# Fitting a nanobody to a mixed nonpolar and charged surface

A site that mixes exposed hydrocarbon with charged groups poses a chemical problem: covering the nonpolar side chains also strips water from their polar neighbours. The target here, a dienelactone hydrolase domain-containing protein from an Acidobacteriota bacterium, presents such a surface, built mostly from helices and loops. The binder is a nanobody (VHH).

Target sequence: MLSYKSQDKNIGVVVYEPQRSGTFPALLVIHGSSGPVSSFVGAYAQQLANLAYVVFFVRYFDATGTIWASISGIRTDFITWLVTLADAVTFVERHPKVDPRRIGMLGVSLGGYLSLSLASKDRRITAVASLMAGMPPEIVAETTYMPPTLLLHGEADATVPISEALVVESLLKRLGTKHELKIYPDRDIASRVWRKWTLLREHCVF

Starting nanobody: DVQLVESGGGLVQPGGSLRLSCAASESINKDYIEAWYRQGPGEQRELVAVIFWGGPPDYADSVKGRFTISRDNAKNMVYLLMSNLRPEDTAVYYCNRRGSKPWGQGTQVTVSS

Here is the predicted structure of the unmutated complex.
């Protein structure tokens, strides 16, 4: 596990590389509020690396010492995590196997909110995908730019309602941004995303 | 390598205003974060305000609506306009890029009733 400095904290990063030589697009994978241990990251990150991405799983909770984020904790720490992830992009773009012109983010739940929000603020991010997420309303109101965006959502998601993704889709339409919204009938979204590689390849990593 | 020097702190009454300044030794162009942090007595340093390159600023909830971060690229300056100050805003304030070393000396803000 590698690390980088952000805000005087060491931020852990697990890196999965293609086995062959060359430079490749990068994908930062951003976990949800339950933290890095509870997410599906390891198996899916390796599958993406096997498909020619350098995958970076970022343990951004290290910036705050968070184990599990509450709603109030999210409100308090959201901008700190945005800075942590902007510093992650700097770390990623300097990796010898990374093509710095092709850096994407894929976020789940809280990680999706963070990824969509940072993509609106940091032009180094060239595509973004979110699973079961949205954007804070105050960021939506100020957003004038988004890169190509893939929105993935379960129809029956009670924790993050589908309306959160629909608000982001409305923003993307208003901006004229290349995008796609995929709605799945059940909660098994993560396995479907990884197995539907063509959608990720076309929209997220360019 | 870039040196950052904070100034503009002082003693102020509750409800008052101050403008903090951050002078940078080198131009801050694209792809950098400009931020203000503060550290109160016996507390950890906390992020107060941030400008992302090319995006609008963001604020900690505790200061939203009262503080405004801005920059003047021609002068290599970053500012923090603080209004409606409260005793809990008492801290040493630091400017920084990307939230890491080196930190300057900071500038003390004291809000005293």
């Amino acid at each position: 596990m590698l690390s980088y400095k952000s805000q005087d904290k060491n931020i852990g990063v697990v890196v999965y590389e293609p086995q062959r030589s060359g430079t490749f697009p990068a994908l930062l994978v951003i976990h949800g509020s339950s933290g890095p241990v509870s997410s599906f990251v390891g198996a899916y990150a390796q599958q993406l690396a096997n498909l020619a991405y350098v995958v970076f799983f970022v343990r951004y909770f290290d910036a705050t010492g968070t184990i599990w984020a509450s709603i109030s904790g999210i409100r308090t720490d959201f901008i700190t995590w945005l800075v942590t992830l902007a510093d992650a992009v700097t770390f990623v773009e300097r990796h010898p196997k990374v093509d710095p012109r092709r850096i994407g983010m894929l976020g789940v739940s809280l990680g999706g909110y963070l990824s969509l929000s940072l993509a609106s603020k940091d032009r180094r991010i060239t595509a973004v995908a979110s699973l079961m997420a949205g954007m804070p309303p105050e960021i939506v109101a100020e957003t004038t730019y988004m890169p190509p965006t893939l929105l993935l959502h379960g129809e029956a998601d009670a924790t993050v309602p589908i309306s959160e993704a629909l608000v982001v889709e409305s923003l993307l339409k208003r901006l004229g941004t290349k995008h796609e919204l995929k709605i799945y009938p059940d909660r098994d979204i993560a396995s479907r995303v990884w197995r539907k590689w063509t959608l990720l390849r076309e929209h997220c990593v360019f | 390598d870039v040196q950052l020097v904070e100034s503009g702190g002082g003693l102020v009454q509750p409800g008052g205003s101050l403008r903090l300044s951050c002078a940078a030794s080198e131009s801050i162009n694209k792809d950098y974060i400009e931020a203000w942090y503060r550290q109160g007595p016996g507390e950890q340093r906390e992020l107060v305000a941030v400008i992302f390159w090319g995006g609008p600023p963001d604020y900690a909830d505790s200061v939203k609506g009262r503080f405004t971060i801005s920059r003047d690229n021609a002068k290599n300056m970053v500012y923090l306009l603080m209004s409606n100050l409260r005793p809990e805003d008492t801290a040493v304030y630091y400017c920084n890029r990307r939230g890491s070393k080196p930190w300057g000396q900071g500038t003390q803000v004291t809000v005293s009733s």

All structures here are computed, and every effect on binding is a judgement drawn from how a structure prediction model rates the interface, not a measurement. Residues are numbered sequentially along each chain, without an antibody numbering scheme. Each variant carries replacements in the nanobody and is compared with its parent, the best design up to that point.

At the start, the binder's Ile33, Leu47, Val50 and Phe52 cover a nonpolar patch formed by target Ile79, Leu82, Val83, Ala86 and Leu118. Around it, binder Asp58 pairs with target Lys121, while CDR3 and nearby framework residues meet the target loop carrying Gln7 and Asp8.

## CDR3 and CDR2 along the helical face

Gly99→Ser, in CDR3, gives a better predicted binder than the starting design. The glycine makes backbone hydrogen bonds with target Gln7 and Asp8. Serine keeps the bond to Gln7, rests against that residue, and gives up the Asp8 bond while gaining a hydrogen bond to target Asp87. Supplying a partner for this carboxylate plausibly explains the gain. The variant becomes the parent.

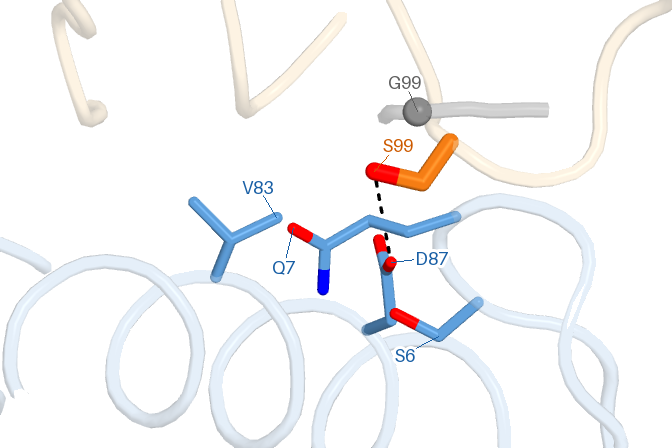
Gly99→Ser near target Gln7, Val83 and Asp87, with the old side chain in gray, the new one in orange and the target residues in blue. Throughout, dashed lines are the polar contacts of just the one model drawn; only those that persist from model to model count as bonds in the text.

Phe52→Val/Trp53→Tyr, in CDR2, scores far below the parent. Binder Phe52 lies across target Leu82, Val83, Ala86, Leu118 and Lys121, while Trp53 leans on target Arg123 and Arg124 and bonds to the Arg123 backbone. The variant cannot be placed reliably, so its contacts are unknown. Both side chains shrink and would probably cover less surface, but their effects cannot be separated.

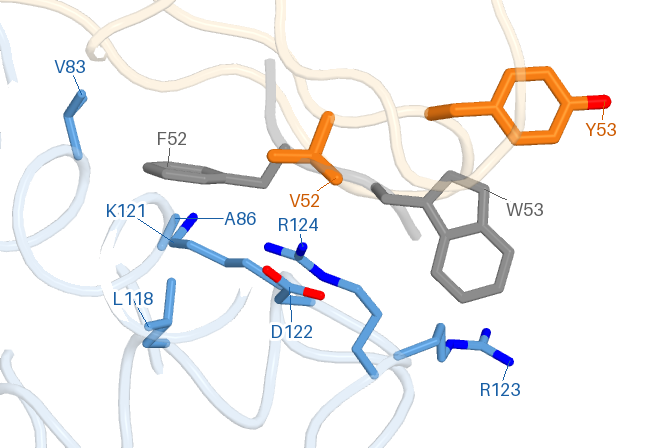
Phe52→Val/Trp53→Tyr laid onto the parent's pose, beside target Val83, Leu118, Lys121, Arg123 and Arg124.

Arg98→Asp, in CDR3, is a poorer predicted binder. The arginine sits close to target Arg94, so reversing its charge might seem attractive, yet the aspartate variant has no dependable binding orientation. The same target helix also carries Asp87 and Glu93, and an acid may simply exchange one repulsion for another.

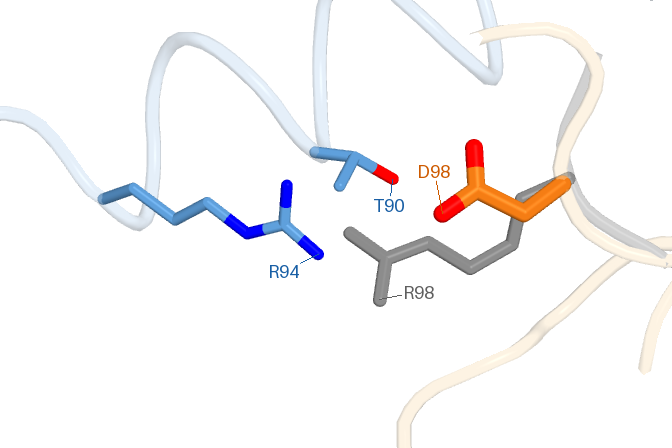
Arg98→Asp with target Thr90 and Arg94.

With Phe52→Val/Asp58→Leu, the design scores far below its parent. The pair removes the aromatic ring from the nonpolar patch and the carboxylate that forms a salt bridge with target Lys121. No trustworthy complex emerges. Extra hydrocarbon at binder position 58 evidently does not rescue a design with valine at 52, though either replacement could contribute to the drop.

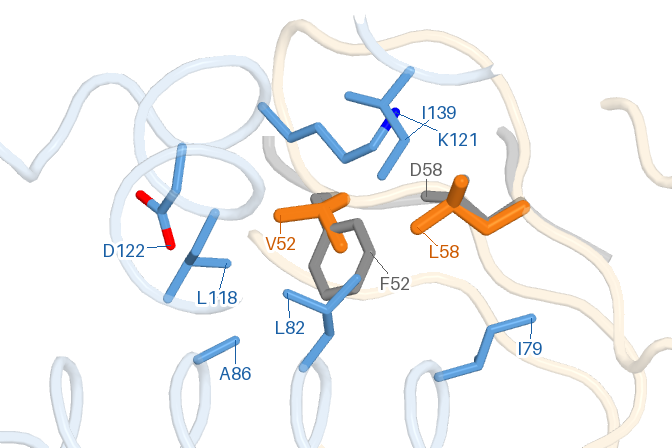
Phe52→Val/Asp58→Leu among target Ile79, Leu82, Leu118, Lys121 and Ile139.

## CDR1 and CDR3 around target Asp87

Ile33→Tyr/Ser99→Arg scores far above the parent, and both replacements are carried forward. In CDR1, Ile33 touches target Val83 and Ala86. Tyrosine preserves those contacts and extends to target Asp87, both lying against it and hydrogen bonding to it. Binder Arg99 loses the serine's interactions with target Gln7 and Asp87 and finds no lasting partner.

CDR2 also adjusts: the backbone bond to target Lys121 passes from binder Gly55 to Gly54, and binder Trp53 lets go of target Arg123. Tyrosine suits a boundary between nonpolar and acidic surface because it offers a ring tipped with a hydroxyl. That is an appealing explanation, but the paired change does not isolate it.

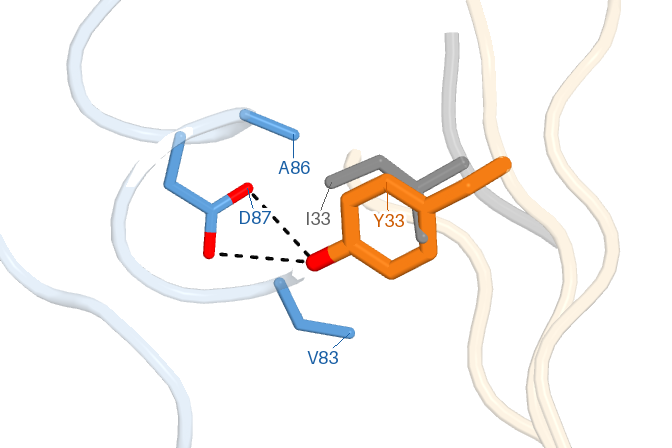
Ile33→Tyr against target Val83, Ala86 and Asp87.

## The nonpolar patch and its rim

Pro56→Ala/Asp58→Arg yields a poorer predicted binder. In the parent, Pro56 rests on target Glu142 and its backbone bonds to target Lys121, while alanine only grazes them. Arginine trades the Lys121 salt bridge for contact with target Ile79 and Ile139. The salt bridge from binder Lys64 to target Glu138 also disappears, as does the contact of binder Phe52 with target Ala86. A looser loop, a longer side chain or both may unsettle this edge.

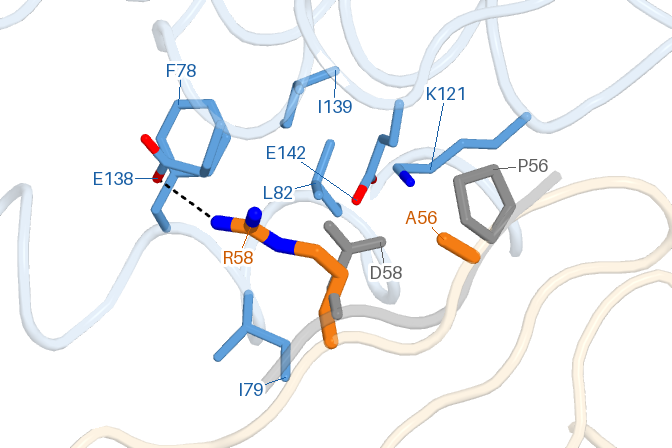
Pro56→Ala/Asp58→Arg near target Ile79, Lys121, Glu138, Ile139 and Glu142.

Val50→Ser/Phe52→Thr scores far below the parent. Binder Val50 sits on target Val83, beside the surface covered by binder Phe52. With small hydroxyl-bearing residues at both positions, the nanobody's placement becomes uncertain. Such groups are probably costly to bury against hydrocarbon, which cannot replace the hydrogen bonds they make with water.

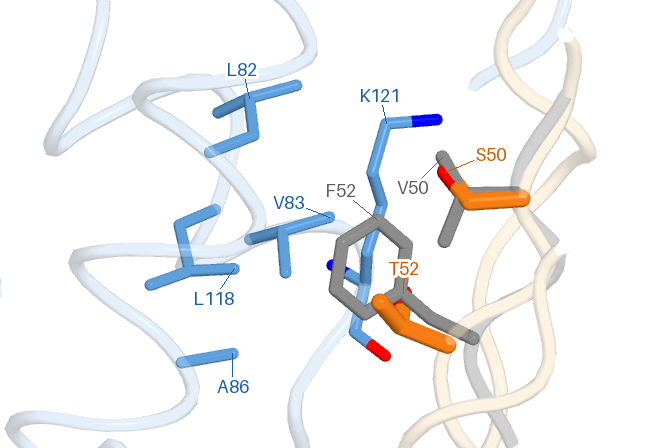
Val50→Ser/Phe52→Thr superimposed on the parent's pose, with target Leu82, Val83, Ala86, Leu118 and Lys121.

Gly54→Glu scores about level with the parent and is not kept. Glutamate retains the backbone bond to target Lys121, lies against target Lys121 and Arg123, and forms a salt bridge with the latter. Meanwhile binder Pro56 loses its bond to that lysine, binder Asp58 stops packing against it, and binder Phe52 leaves target Ala86. The gains and losses may cancel, and an exposed salt bridge often adds little because water already stabilises both charges.

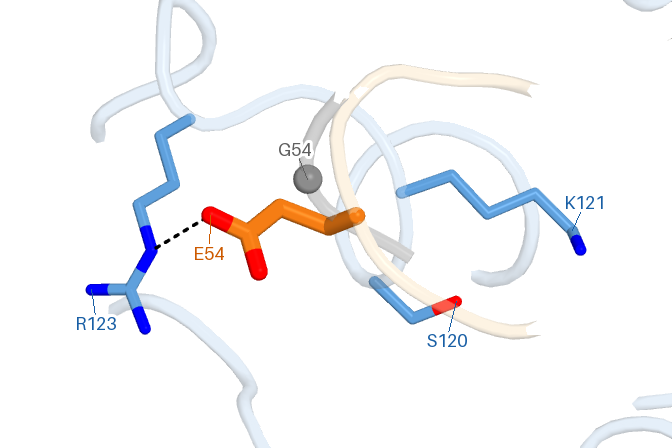
Gly54→Glu beside target Ser120, Lys121 and Arg123.

Asp31→Glu, in CDR1, likewise leaves predicted binding essentially unchanged, so the parent stays. Neither acid holds a steady contact with the target. Binder Arg99 comes near the like charge of target Arg94 in this variant, without an evident net cost.

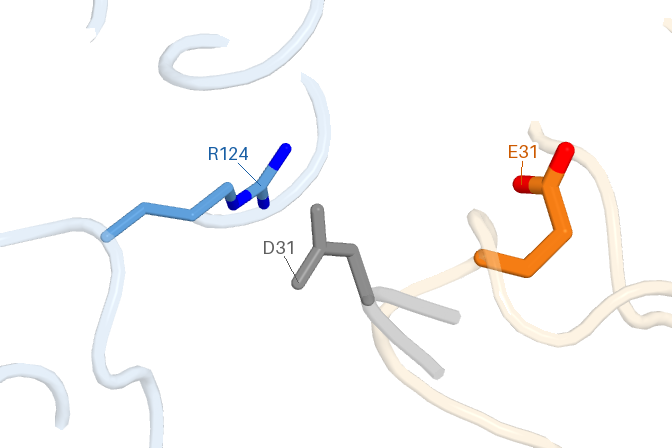
Asp31→Glu with target Arg124.

Val50→Gly makes a far poorer predicted binder. Removing the side chain takes away the group that meets target Val83, and the model no longer settles on a reliable complex. This single replacement shows that position 50 matters in its own right. Glycine may leave a gap at the interface, or loosen the strand leading to binder Phe52.

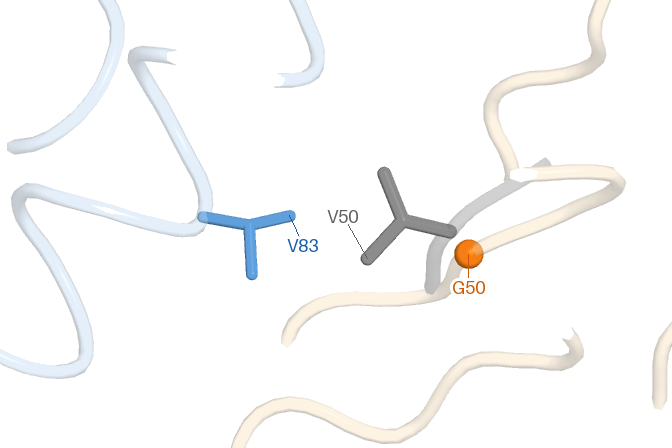
Val50→Gly opposite target Val83.

Phe52→Leu also scores far below the parent. The ring spans the patch from target Leu82 and Val83 to Leu118 and Lys121, whereas the leucine variant has no well-defined docking position. Since leucine is itself strongly hydrophobic, nonpolar character alone appears insufficient. The site seems to call for the breadth and flatness of an aromatic ring.

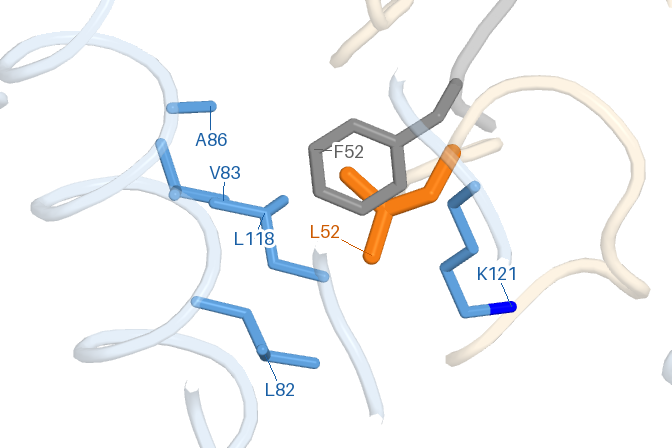
Phe52→Leu over target Leu82, Val83, Ala86, Leu118 and Lys121.

## The polar flank facing CDR1 and CDR3

Arg98→Gln scores above the parent and takes its place. Where arginine puts a positive charge near target Arg94, glutamine nestles against target Thr90 and hydrogen bonds to it. The gain comes even though binder Arg99 now approaches that target arginine and binder Phe52 loses touch with target Ala86. Taken with the aspartate result, this suggests that a neutral polar group suits this stretch of mixed charges better than either charged residue tried.

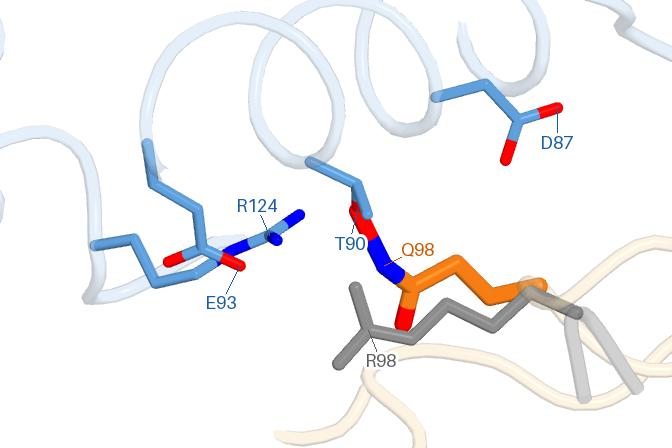
Arg98→Gln among target Asp87, Thr90, Glu93 and Arg124.

Tyr32→Glu is neither a better nor a poorer predicted binder, and tyrosine is retained. The ring leans on target Arg124. Glutamate, despite its complementary charge, makes no persistent contact, and neighbouring binder Asp31 meets the arginine instead. This handover may explain why the ring can be spared.

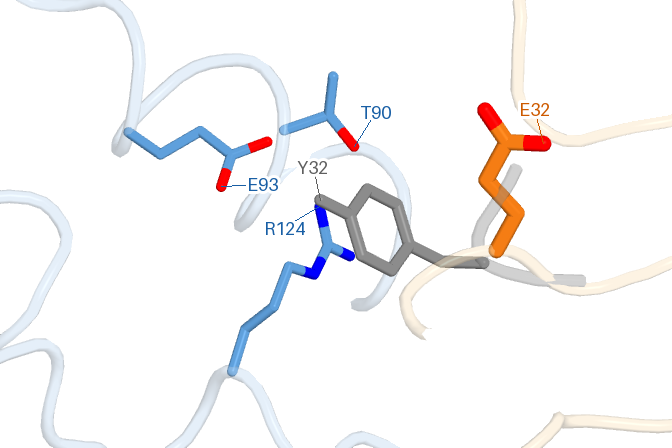
Tyr32→Glu near target Thr90, Glu93 and Arg124.

Tyr33→Val/Ser100→Arg scores far below the parent. Valine still touches target Val83 and Ala86 but cannot hydrogen bond to target Asp87, against which binder Gln98 now packs. Binder Ser100 only brushes target Lys5, and arginine there has no stable partner. Binder Leu47 also slips off target Val83. The result fits the idea that the target's Asp87 needs a hydrogen bond donor, although position 33 again changes together with another.

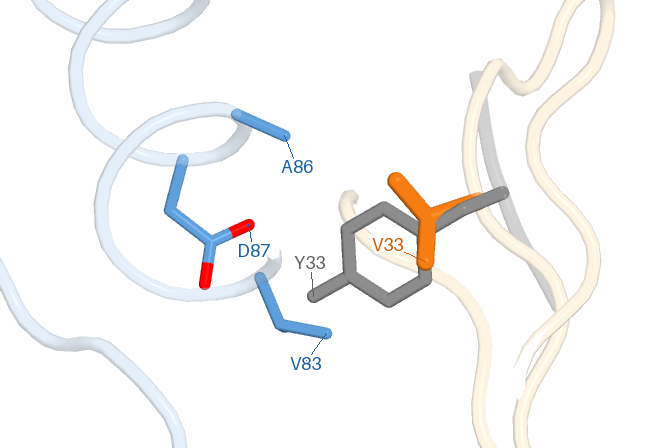
Tyr33→Val against target Val83, Ala86 and Asp87.

## CDR2 around target Lys121

Asp58→Tyr is a far poorer predicted binder. Tyrosine exchanges the salt bridge to target Lys121 for a hydrogen bond and adds packing against target Ile79 and Ile139. Elsewhere, however, the backbones of binder Gly54 and Pro56 lose their bonds to that lysine, and binder Leu47 parts from target Val83. The bulky ring may gain its own contacts by displacing its neighbours.

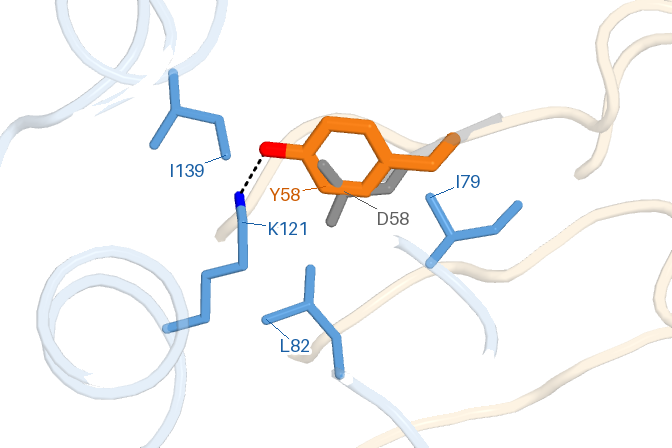
Asp58→Tyr among target Ile79, Leu82, Lys121 and Ile139.

Phe52→Trp/Asp58→Thr scores above the parent, and the pair is adopted. In this parent, Phe52 reaches target Leu82, Leu118 and Lys121. The larger indole keeps these and recovers target Val83 and Ala86. Threonine gives up the salt bridge and settles against target Ile79, which binder Val50 now touches too. The backbone of binder Gly54 gains a bond to target Arg123, while binder Tyr37 loses its hydrogen bond to target Gln7.

Fuller coverage of the patch plausibly outweighs the losses, though neither replacement can be credited alone. In this combination, at least, the salt bridge is dispensable.

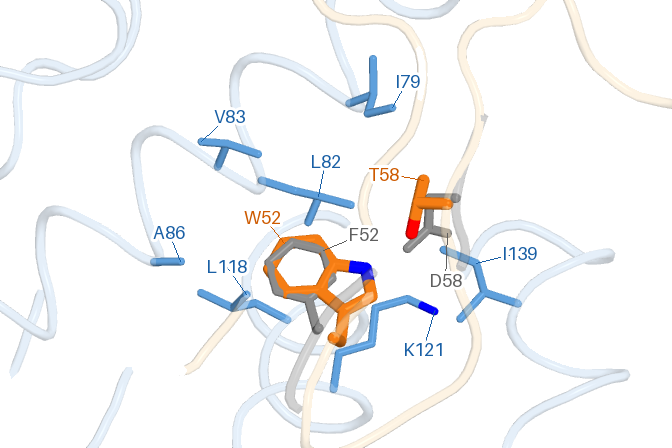
Phe52→Trp/Asp58→Thr with target Ile79, Leu82, Val83, Ala86, Leu118 and Lys121.

Pro57→Ala scores below the parent. Proline makes only glancing contact with target Lys121 and Glu142, and alanine only with the latter. Yet the backbone bonds from binder Gly54 and Pro56 to target Lys121 vanish, along with the bond from Gly54 to target Arg123. Because proline restricts backbone rotation, its likely role is to hold the loop in shape.

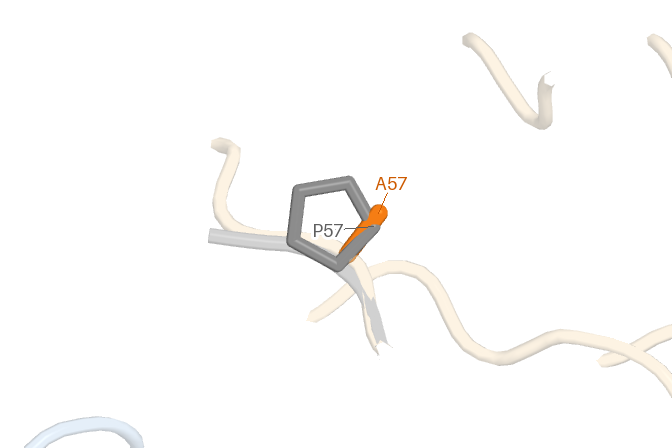
Pro57→Ala, with no target residue close enough to be drawn.

Trp52→Phe/Gly54→Asn gives a far poorer predicted binder and is not carried forward. The smaller ring keeps only target Leu118 and Lys121. Asparagine lies against target Arg123 but lacks the glycine's backbone bonds, and a new hydrogen bond from binder Thr58 to target Lys121 does not compensate. Reduced coverage and lost backbone pairing may both contribute. Since glutamate is tolerated at position 54 in an earlier parent, this does not establish a need for glycine.

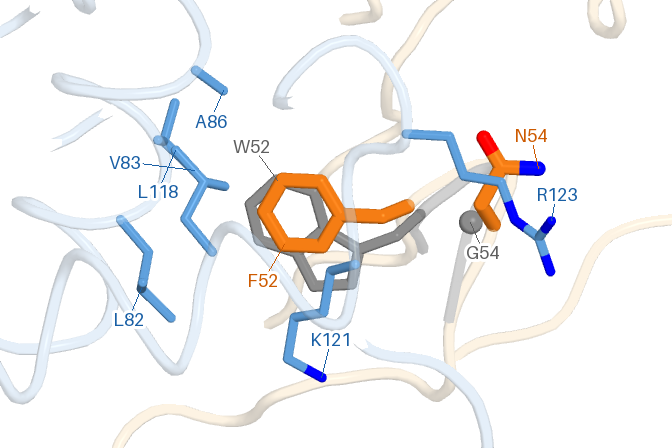
Trp52→Phe/Gly54→Asn beside target Leu82, Val83, Ala86, Leu118, Lys121 and Arg123.

## The interface as a whole

The best design overall is the Phe52→Trp/Asp58→Thr variant. It differs from the start by Ile33→Tyr/Phe52→Trp/Asp58→Thr/Arg98→Gln/Gly99→Arg and is a far better predicted binder, with a confidently modelled interface.

Final nanobody: DVQLVESGGGLVQPGGSLRLSCAASESINKDYYEAWYRQGPGEQRELVAVIWWGGPPTYADSVKGRFTISRDNAKNMVYLLMSNLRPEDTAVYYCNRQRSKPWGQGTQVTVSS

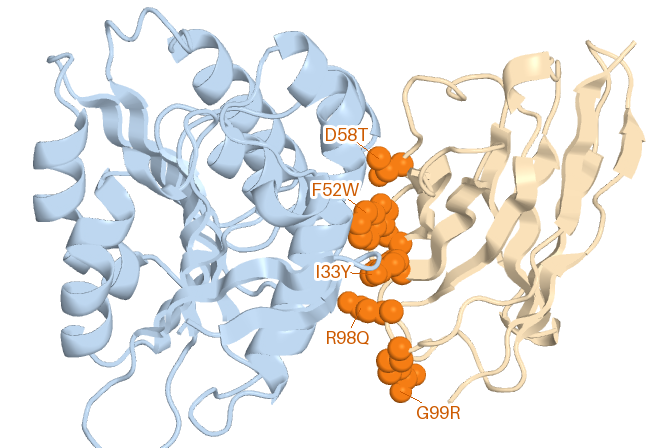
The final complex, with the target in pale blue, the binder in pale orange and the side chains that differ from the start as orange spheres.

At the centre of this site, the predictions favor a broad aromatic side chain at binder position 52, supported by nonpolar Val50 and Leu47, to cover the patch around target Val83. Tryptophan at 52 does best, as tested together with a compact threonine at 58. On the polar flank they favor neutral hydrogen bonding groups: glutamine at 98 for target Thr90 and, on the evidence of paired replacements, tyrosine at 33 for target Asp87. They also favor keeping binder Pro57 and a CDR2 backbone able to bond with target Lys121 and Arg123.

The predictions argue against small or aliphatic residues at binder position 52, removal of the side chain at 50, bulky residues at 58 and aspartate at 98. Glutamate at 31, 32 or 54 brings no computed benefit, and a new contact is unlikely to help if it disturbs the central packing or the backbone bonds beside it.